The target was a bacterial HTH cro/C1-type domain-containing protein.

Target sequence: MSMKNPPHPGLVVLGECIEPFGLSITDAATALGVTRNTLSELVNGKRGISPEMAVRLAKVFGGTEDGWLVQQAHYELAQVRRDQIKVRRLHVA

Starting antibody Fv, numbered sequentially along VH and VL: VH: QVQLQQSGPRLVRPSQTLSLTCAISGDSMTSRISNFSWIRQSPSRGLEWLGRTIYVNIWVNDYAVSVKSRITVNPDTSRNQFTLQLNSVTPEDTALYYCARIDLLLRSDLKFYWGQGTLVTVSS VL: QSALTQPASVSGSPGQSITISCTGTSSGGVSRRFATWYQQHPDKAPKVLLYYASKRASGVSSRFSGSKSGNTASLTISGLQAEDQADYHCSSLTSSGLTVFGGGTKLTVL

The two are predicted to dock like this:
Amino acid sequence: MSMKNPPHPGLVVLGECIEPFGLSITDAATALGVTRNTLSELVNGKRGISPEMAVRLAKVFGGTEDGWLVQQAHYELAQVRRDQIKVRRLHVA
Amino acid sequence: QVQLQQSGPRLVRPSQTLSLTCAISGDSMTSRISNFSWIRQSPSRGLEWLGRTIYVNIWVNDYAVSVKSRITVNPDTSRNQFTLQLNSVTPEDTALYYCARIDLLLRSDLKFYWGQGTLVTVSS
Amino acid sequence: QSALTQPASVSGSPGQSITISCTGTSSGGVSRRFATWYQQHPDKAPKVLLYYASKRASGVSSRFSGSKSGNTASLTISGLQAEDQADYHCSSLTSSGLTVFGGGTKLTVL
Repeated sequence: MSMKNPPHPGLVVLGECIEPFGLSITDAATALGVTRNTLSELVNGKRGISPEMAVRLAKVFGGTEDGWLVQQAHYELAQVRRDQIKVRRLHVA
Repeated sequence: QVQLQQSGPRLVRPSQTLSLTCAISGDSMTSRISNFSWIRQSPSRGLEWLGRTIYVNIWVNDYAVSVKSRITVNPDTSRNQFTLQLNSVTPEDTALYYCARIDLLLRSDLKFYWGQGTLVTVSS
Repeated sequence: QSALTQPASVSGSPGQSITISCTGTSSGGVSRRFATWYQQHPDKAPKVLLYYASKRASGVSSRFSGSKSGNTASLTISGLQAEDQADYHCSSLTSSGLTVFGGGTKLTVL
């Protein structure tokens, strides 16, 4: 069951991977092989976890590539304003 | 299974360099994200974190402001050990020195290991 | 002098609960979220009890629990036992990621 209002995945990266070890954003970005700006945007919620970033996170900080991507997907799905989507479910065999 | 064994001198003269070694058995220094720290303890200052090197696919060092100009922490993966080098010591550097290792296991789980402690006296 | 303030001593009787506080100063910028609690018996290295303010390290009794509120982290020891008599330290991270320790608390079990 997905959380009703999950945190942005970048906050999870910040709070579970970076902050516990006292890493700076610059050092964490170097470890991930990305620019400081790219990681800063992720941890500030301005960027989502791309497939490439999921691979980098899994290699460096652990978890699975799929796990990071599923977390991003759950977050994005939670942002959908379902009352604004006016389509009907079709019955398909 | 992971054990940290400290070695180094018990007496160092003022102005000399204090060098301590923390040898690790039971695991590699680079098999996971690991923090390798030096901490000292004295009656007047209590516990004082000095600095660390951390493996996160690269080696990243950070040092306490109070000693930053005099300290180096170096990993030596070939000997599975890390060292403390503290230059220009004074009697105020007299303390019980500990090495410590913190492993990141699952994304939020930590495992902690401590050396046995080395009492270093700085005096003439 | 410490960025984290602990009481110098606390005491309790066997079976009671006691709480030790660890309060950061505004000038230190110390995160209560990363409070770590250590137990230290005489002539021994510190042993981690709790990290992330409330998560017990492996093998640590459930009698040790942690909480945080405002700028203060708290360690609670329930069902106090004679062997709990020790020094207790807290640490946390500054905003720049450096570790700082409190001054320590001596717990006496009467």

All structures and binding outcomes described here were predicted by computation, not measured.

## Variant 1: VH Ile33→Phe

With VH Ile33→Phe, computed binding went down sharply from the starting design, which served as the first reference. In CDR-H1, the isoleucine had rested against target Phe21 and Phe61, but the variant could not be placed reliably on the target. Phenylalanine is also hydrophobic, so its size or flat shape was probably the difficulty.

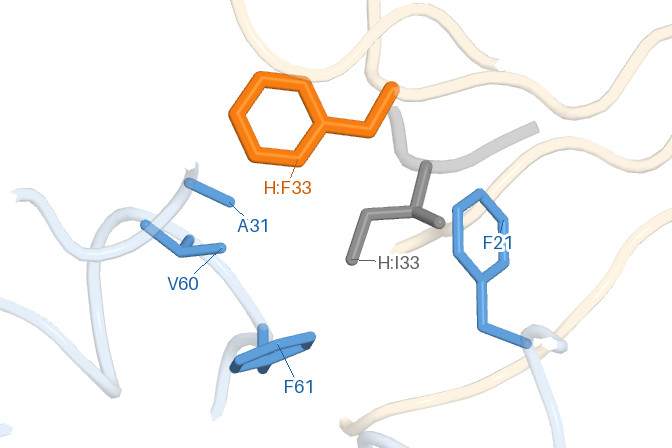
VH Ile33→Phe beside target Phe21 and Phe61, with the old side chain gray, the new one orange and target residues blue. These views use one predicted model apiece and draw its polar contacts as dashes; the discussion ignores those that don't recur across predictions.

## Variant 2: VH Arg52→Asn

VH Arg52→Asn sent computed binding far down. This CDR-H2 arginine had hydrogen-bonded to the backbone of target Gly22, in a loop, and no dependable complex emerged without it. Asparagine can donate hydrogen bonds too, but was likely too short to reach.

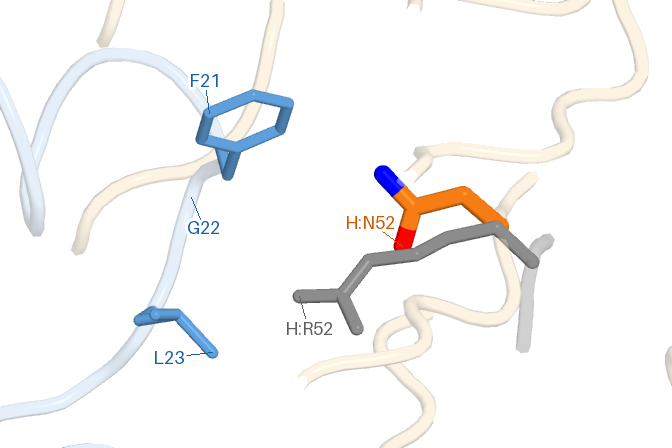
VH Arg52→Asn near target Phe21, Gly22 and Leu23.

## Variant 3: CDR-H1, H2 and L1

Combining VH Ile33→Leu/Ile54→Ser/Val56→Leu with VL Phe34→Leu brought computed binding down steeply. The original VH residues had together covered a hydrophobic patch of target Phe21, Leu23, Ala31 and Phe61, while VL Phe34 lay against target Glu19 and Pro20. Serine offers little nonpolar surface, and the leucines may have fitted poorly, but the variant's placement was uncertain and no single mutation could be blamed.

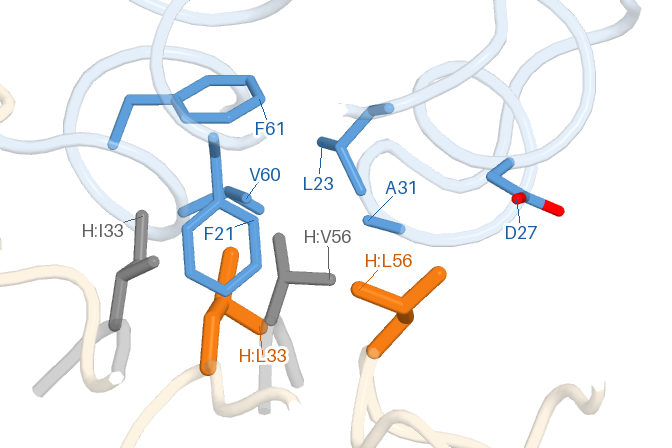
VH Ile33→Leu/Val56→Leu among target Phe21, Leu23, Ala31 and Phe61.

## Variant 4: VL Leu93→Thr

Computed binding fell a long way with VL Leu93→Thr. This CDR-L3 leucine had only grazed target Glu19, Pro20 and Gly22, yet the smaller, more polar threonine left no trustworthy binding arrangement. Such light contacts did not explain so large a loss.

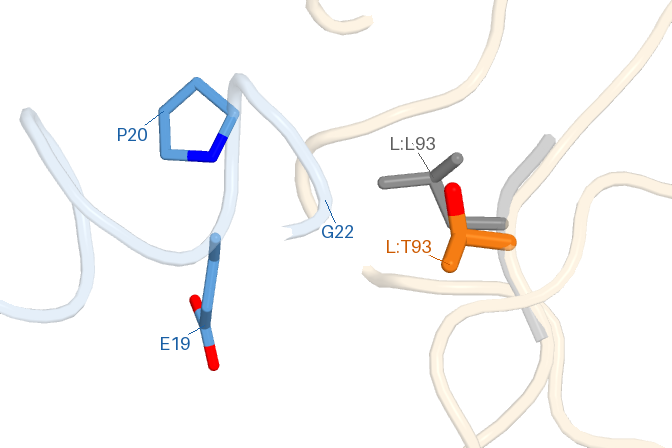
VL Leu93→Thr near target Glu19, Pro20 and Gly22.

## Variant 5: VH Val60→Ile

With VH Val60→Ile, computed binding went up, and this variant became the reference. Both side chains leaned on target Asp27, in a helix, from CDR-H2. Isoleucine keeps valine's branching and adds a carbon, so it may have filled the space better.

Elsewhere, VH Asn35 lost contact with target Phe21, and VH Arg107 lost its salt bridge to target Glu16 and its packing against target Trp68. The improvement suggested that those interactions were dispensable.

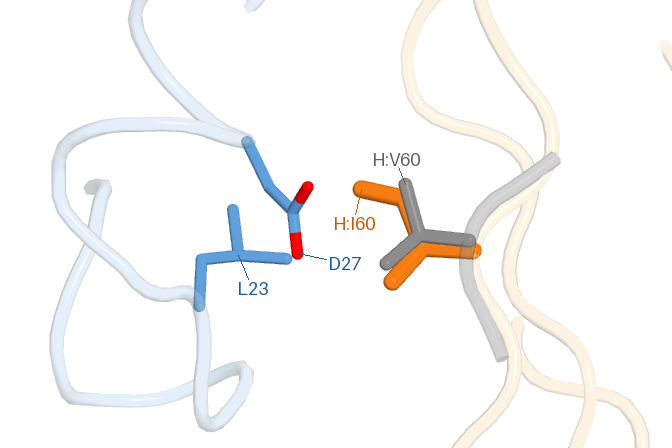
VH Val60→Ile beside target Leu23 and Asp27.

## Variant 6: CDR-H2, H3 and L1

VH Arg52→Tyr/Ile58→Thr/Leu104→Val with VL Arg33→Ser drove computed binding far down. In the new reference, VH Arg52 had hydrogen-bonded to the backbone of target Phe21, and VL Arg33 to that of target Gly15. VH Ile58 had covered target Thr30 and Ala31, and VH Leu104 had met target Phe21. The variant gave no reliable complex, plausibly because it removed both arginines while trimming hydrophobic surface.

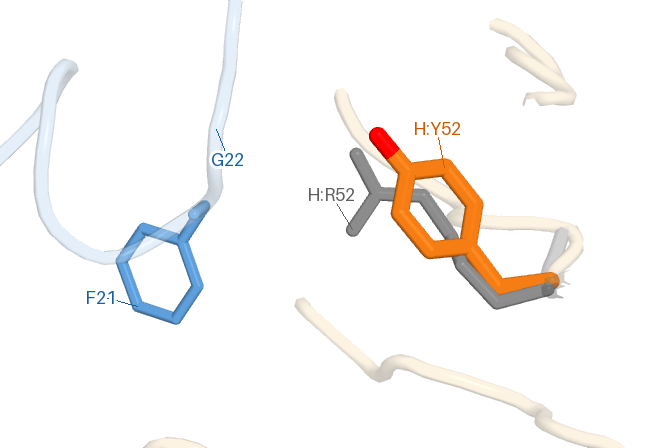
VH Arg52→Tyr near target Phe21 and Gly22, with the variant laid onto the reference's pose.

## Variant 7: CDR-H2, L1 and L3

For VH Ile58→Pro with VL Phe34→Leu/Leu93→Tyr/Gly97→Ser, computed binding went down heavily. The proline kept target Ala31 but lost Thr30, and VL Leu34 merely brushed target Glu19, where the ring had covered Glu19 and Pro20. VL Arg33 also lost its bond to target Gly15.

New contacts did form. VL Tyr93 lay against target Phe21 and Gly22, whereas the leucine had met Pro20. VL Ser97 hydrogen-bonded to the target backbone at Gly22 and Ser24, and VH Asn35 regained target Phe21. These gains apparently could not make up for the losses.

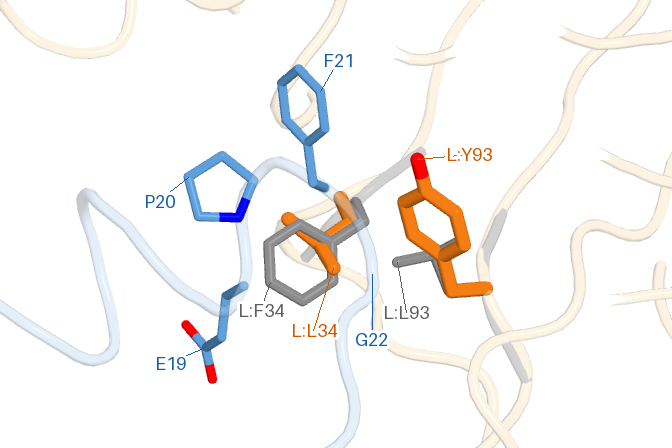
VL Phe34→Leu/Leu93→Tyr along target Glu19 to Gly22, with the old binder laid onto the new pose.

## Variant 8: VL Arg33→Ser

On its own, VL Arg33→Ser lowered computed binding. The CDR-L1 arginine had reached the backbone of target Gly15, in a helix, whereas serine made no lasting contact, probably being too short. VH Leu110 picked up target Phe21 without offsetting the loss. The drop was milder than in variant 6, suggesting that the VH mutations there had added harm.

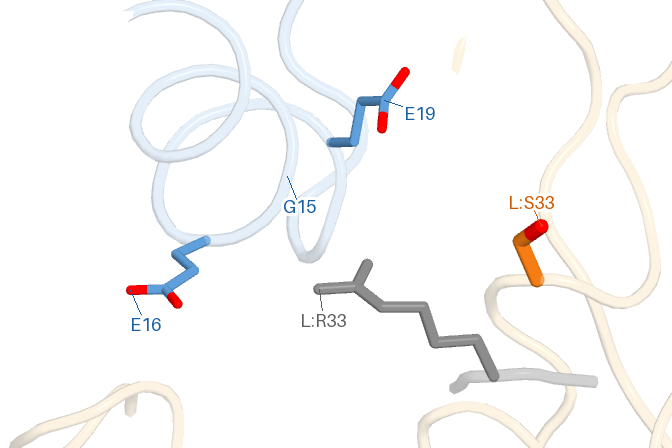
VL Arg33→Ser facing target Gly15, Glu16 and Glu19.

## Variant 9: VH Arg52→Asn

VH Arg52→Asn, now in the reference carrying VH Ile60, again took computed binding far down. The arginine's partner here had been the backbone of target Phe21, and the variant had no well-defined position on the target. The same result in two backgrounds strengthened the case for a long hydrogen-bond donor at this site.

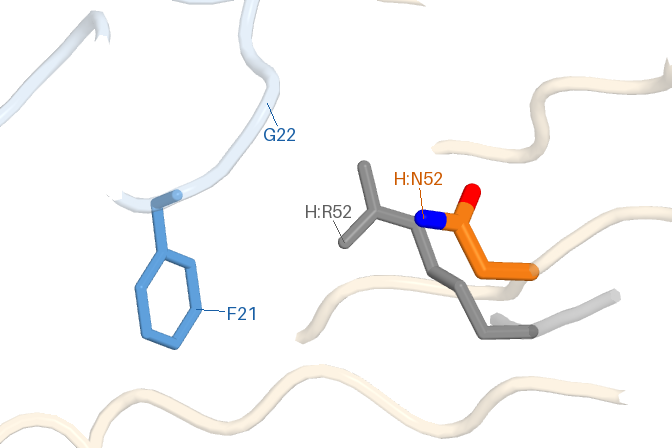
VH Arg52→Asn beside target Phe21 and Gly22.

## Variant 10: VH Ile60→Tyr

After VH Ile60→Tyr, computed binding dropped steeply. Isoleucine had sat against target Asp27, while tyrosine yielded no credible complex. Read alongside variant 5, this suggested room for a slightly larger aliphatic group but not for a bulky aromatic ring.

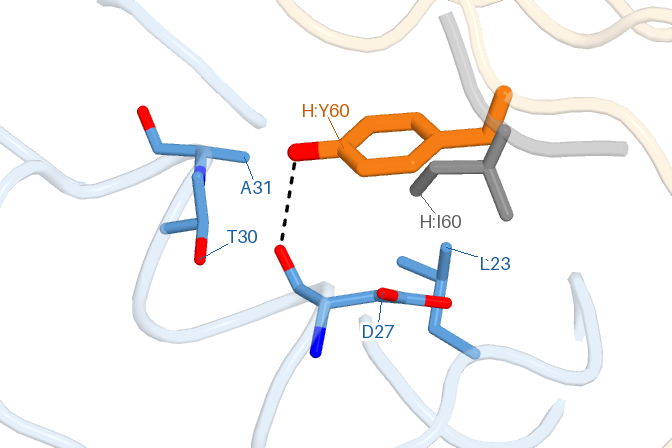
VH Ile60→Tyr near target Leu23, Asp27, Thr30 and Ala31.

## Variant 11: CDR-H2 and L2

VH Arg52→Trp/Val56→Met/Ile60→Lys with VL Tyr52→Val pushed computed binding far below the reference. VH Val56 had nestled against target Ala31 and Phe61, VH Ile60 against target Asp27, and VL Tyr52 had only skimmed target Pro20. Lysine could in principle pair with the aspartate, but the complex was too uncertain to show it. Given variant 9, losing VH Arg52 and its backbone bond might alone have been enough.

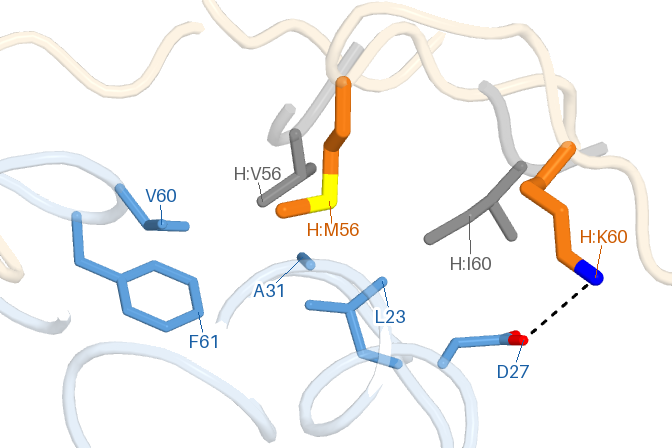
VH Val56→Met/Ile60→Lys near target Leu23, Asp27, Ala31 and Phe61.

## Variant 12: VH Asn57→Gly

VH Asn57→Gly made computed binding go down sharply. The CDR-H2 asparagine had hydrogen-bonded to the backbone of target Ala31 and touched target Val60. Glycine has no side chain and allows more backbone motion. With the neighbouring residues as they were, this may have unsettled the loop, and the variant could not be positioned with confidence.

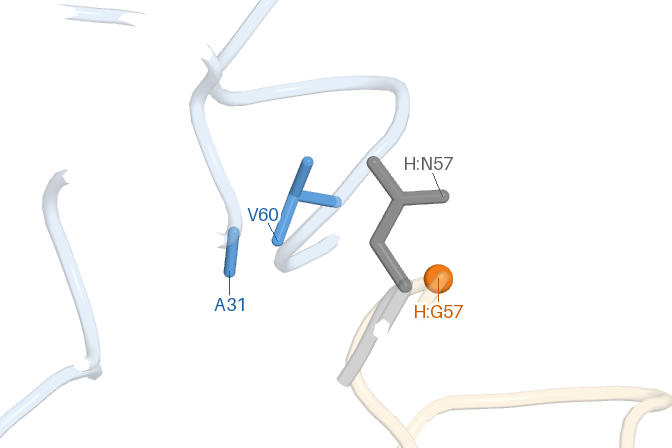
VH Asn57→Gly beside target Ala31 and Val60.

## Variant 13: CDR-H1, H2 and L1

When VH Ile33→Arg/Ile58→Met was joined with VL Arg33→Asn/Phe34→Tyr, computed binding went far down. A charge replaced the isoleucine facing target Phe21 and Phe61, which was probably costly. The other mutations shortened the donor to target Gly15 and altered the side chains covering target Thr30, Ala31, Glu19 and Pro20. No reliable structure resulted, and the effects could not be separated.

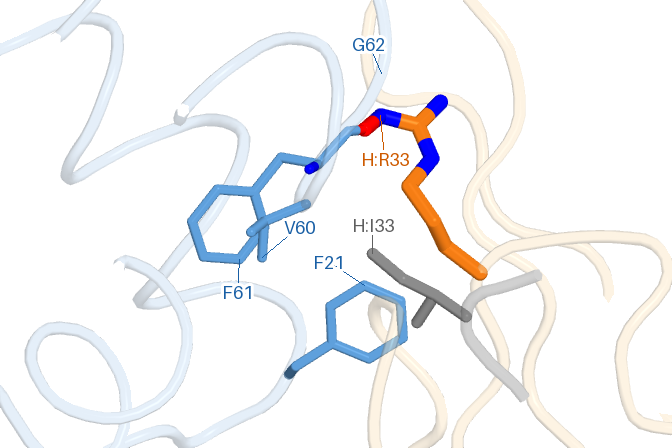
VH Ile33→Arg among target Phe21, Val60 and Phe61.

## Variant 14: VH Leu104→Phe

VH Leu104→Phe raised computed binding and was carried into the new reference. Like the leucine, this CDR-H3 phenylalanine pressed against target Phe21, and its ring may have offered a broader surface to that aromatic partner. Elsewhere, VH Ile60 gained contact with target Leu23, while framework VH Asp62 came near target Asp27, a potentially repulsive pairing. Phenylalanine had fared very differently at VH position 33, so the room around target Phe21 seemed to depend on the direction of approach.

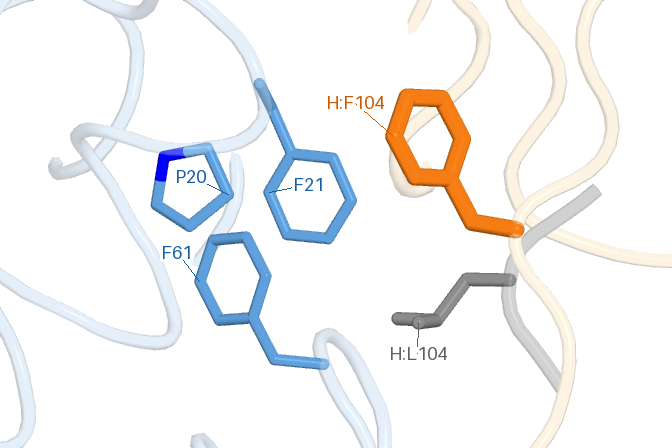
VH Leu104→Phe beside target Pro20, Phe21 and Phe61.

## Variant 15: CDR-H1, H2 and L1

With VH Ser34→Thr/Ile54→Leu/Asn57→Gly and VL Ala35→Val, computed binding went up, and all four mutations were kept. VH Leu54 rested on target Leu23, whereas the isoleucine had met Phe21. VH position 34 and VL position 35 made no persistent target contact before or after, so any effect there was presumably indirect.

VH Gly57 gave up the asparagine's contacts with target Ala31 and Val60. That mutation had been very damaging in variant 12, so its effect apparently depended on the accompanying mutations or on VH Phe104. The contacts did not explain the reversal, and no single mutation could be credited.

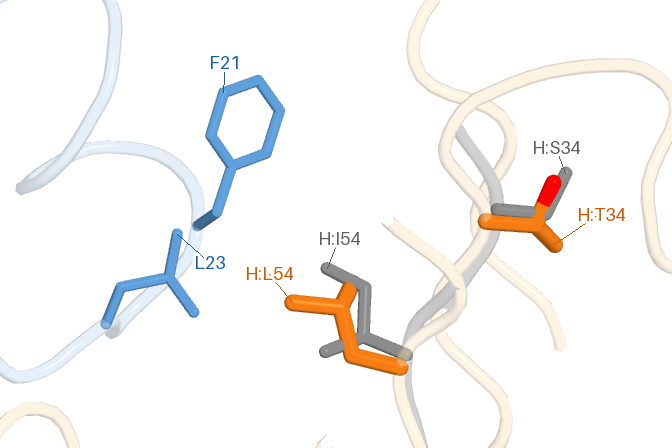
VH Ser34→Thr/Ile54→Leu with target Phe21 and Leu23.

## The resulting design and what the predictions favor

Variant 15 was the best overall, with computed binding far above the start. It carried VH Ser34→Thr/Ile54→Leu/Asn57→Gly/Val60→Ile/Leu104→Phe and VL Ala35→Val, and its interface was predicted with confidence.

Final sequence: VH: QVQLQQSGPRLVRPSQTLSLTCAISGDSMTSRITNFSWIRQSPSRGLEWLGRTLYVGIWINDYAVSVKSRITVNPDTSRNQFTLQLNSVTPEDTALYYCARIDFLLRSDLKFYWGQGTLVTVSS VL: QSALTQPASVSGSPGQSITISCTGTSSGGVSRRFVTWYQQHPDKAPKVLLYYASKRASGVSSRFSGSKSGNTASLTISGLQAEDQADYHCSSLTSSGLTVFGGGTKLTVL

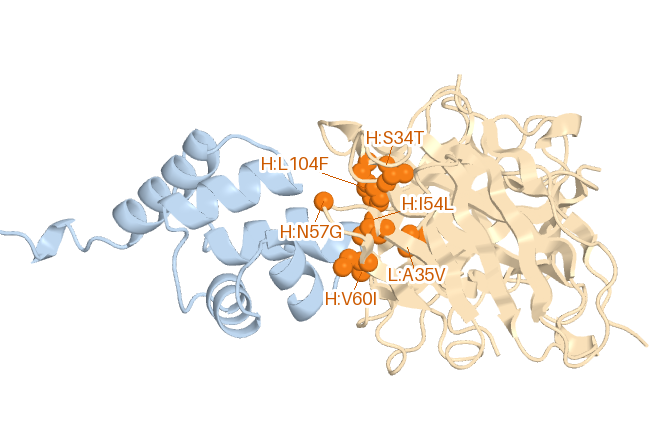
The final complex, with the target pale blue, the binder pale orange and side chains that differ from the start as orange spheres.

The predictions favor closely fitted hydrophobic side chains over target Phe21, Leu23, Ala31 and Phe61 and the neighbouring Asp27 and Thr30. Branched aliphatic residues supplied most of this cover, namely VH Ile33, Leu54, Val56, Ile58 and Ile60, with aromatic VH Phe104 against target Phe21. VL Phe34 covered target Glu19 and Pro20. The preferences at VH positions 54, 56 and 58 and VL position 34 are less certain, because these changed only in combinations.

They also favor long hydrogen-bond donors that reach the target backbone: VH Arg52 at target Phe21 and Gly22, and VL Arg33 at target Gly15, with a salt bridge to target Glu19. VL Leu93 is worth keeping despite its modest contact.

The changes to avoid, by these predictions, are replacing either arginine, putting aromatic rings at VH positions 33 or 60, introducing VH Gly57 on its own and, more tentatively, placing polar or charged side chains against the hydrophobic patch.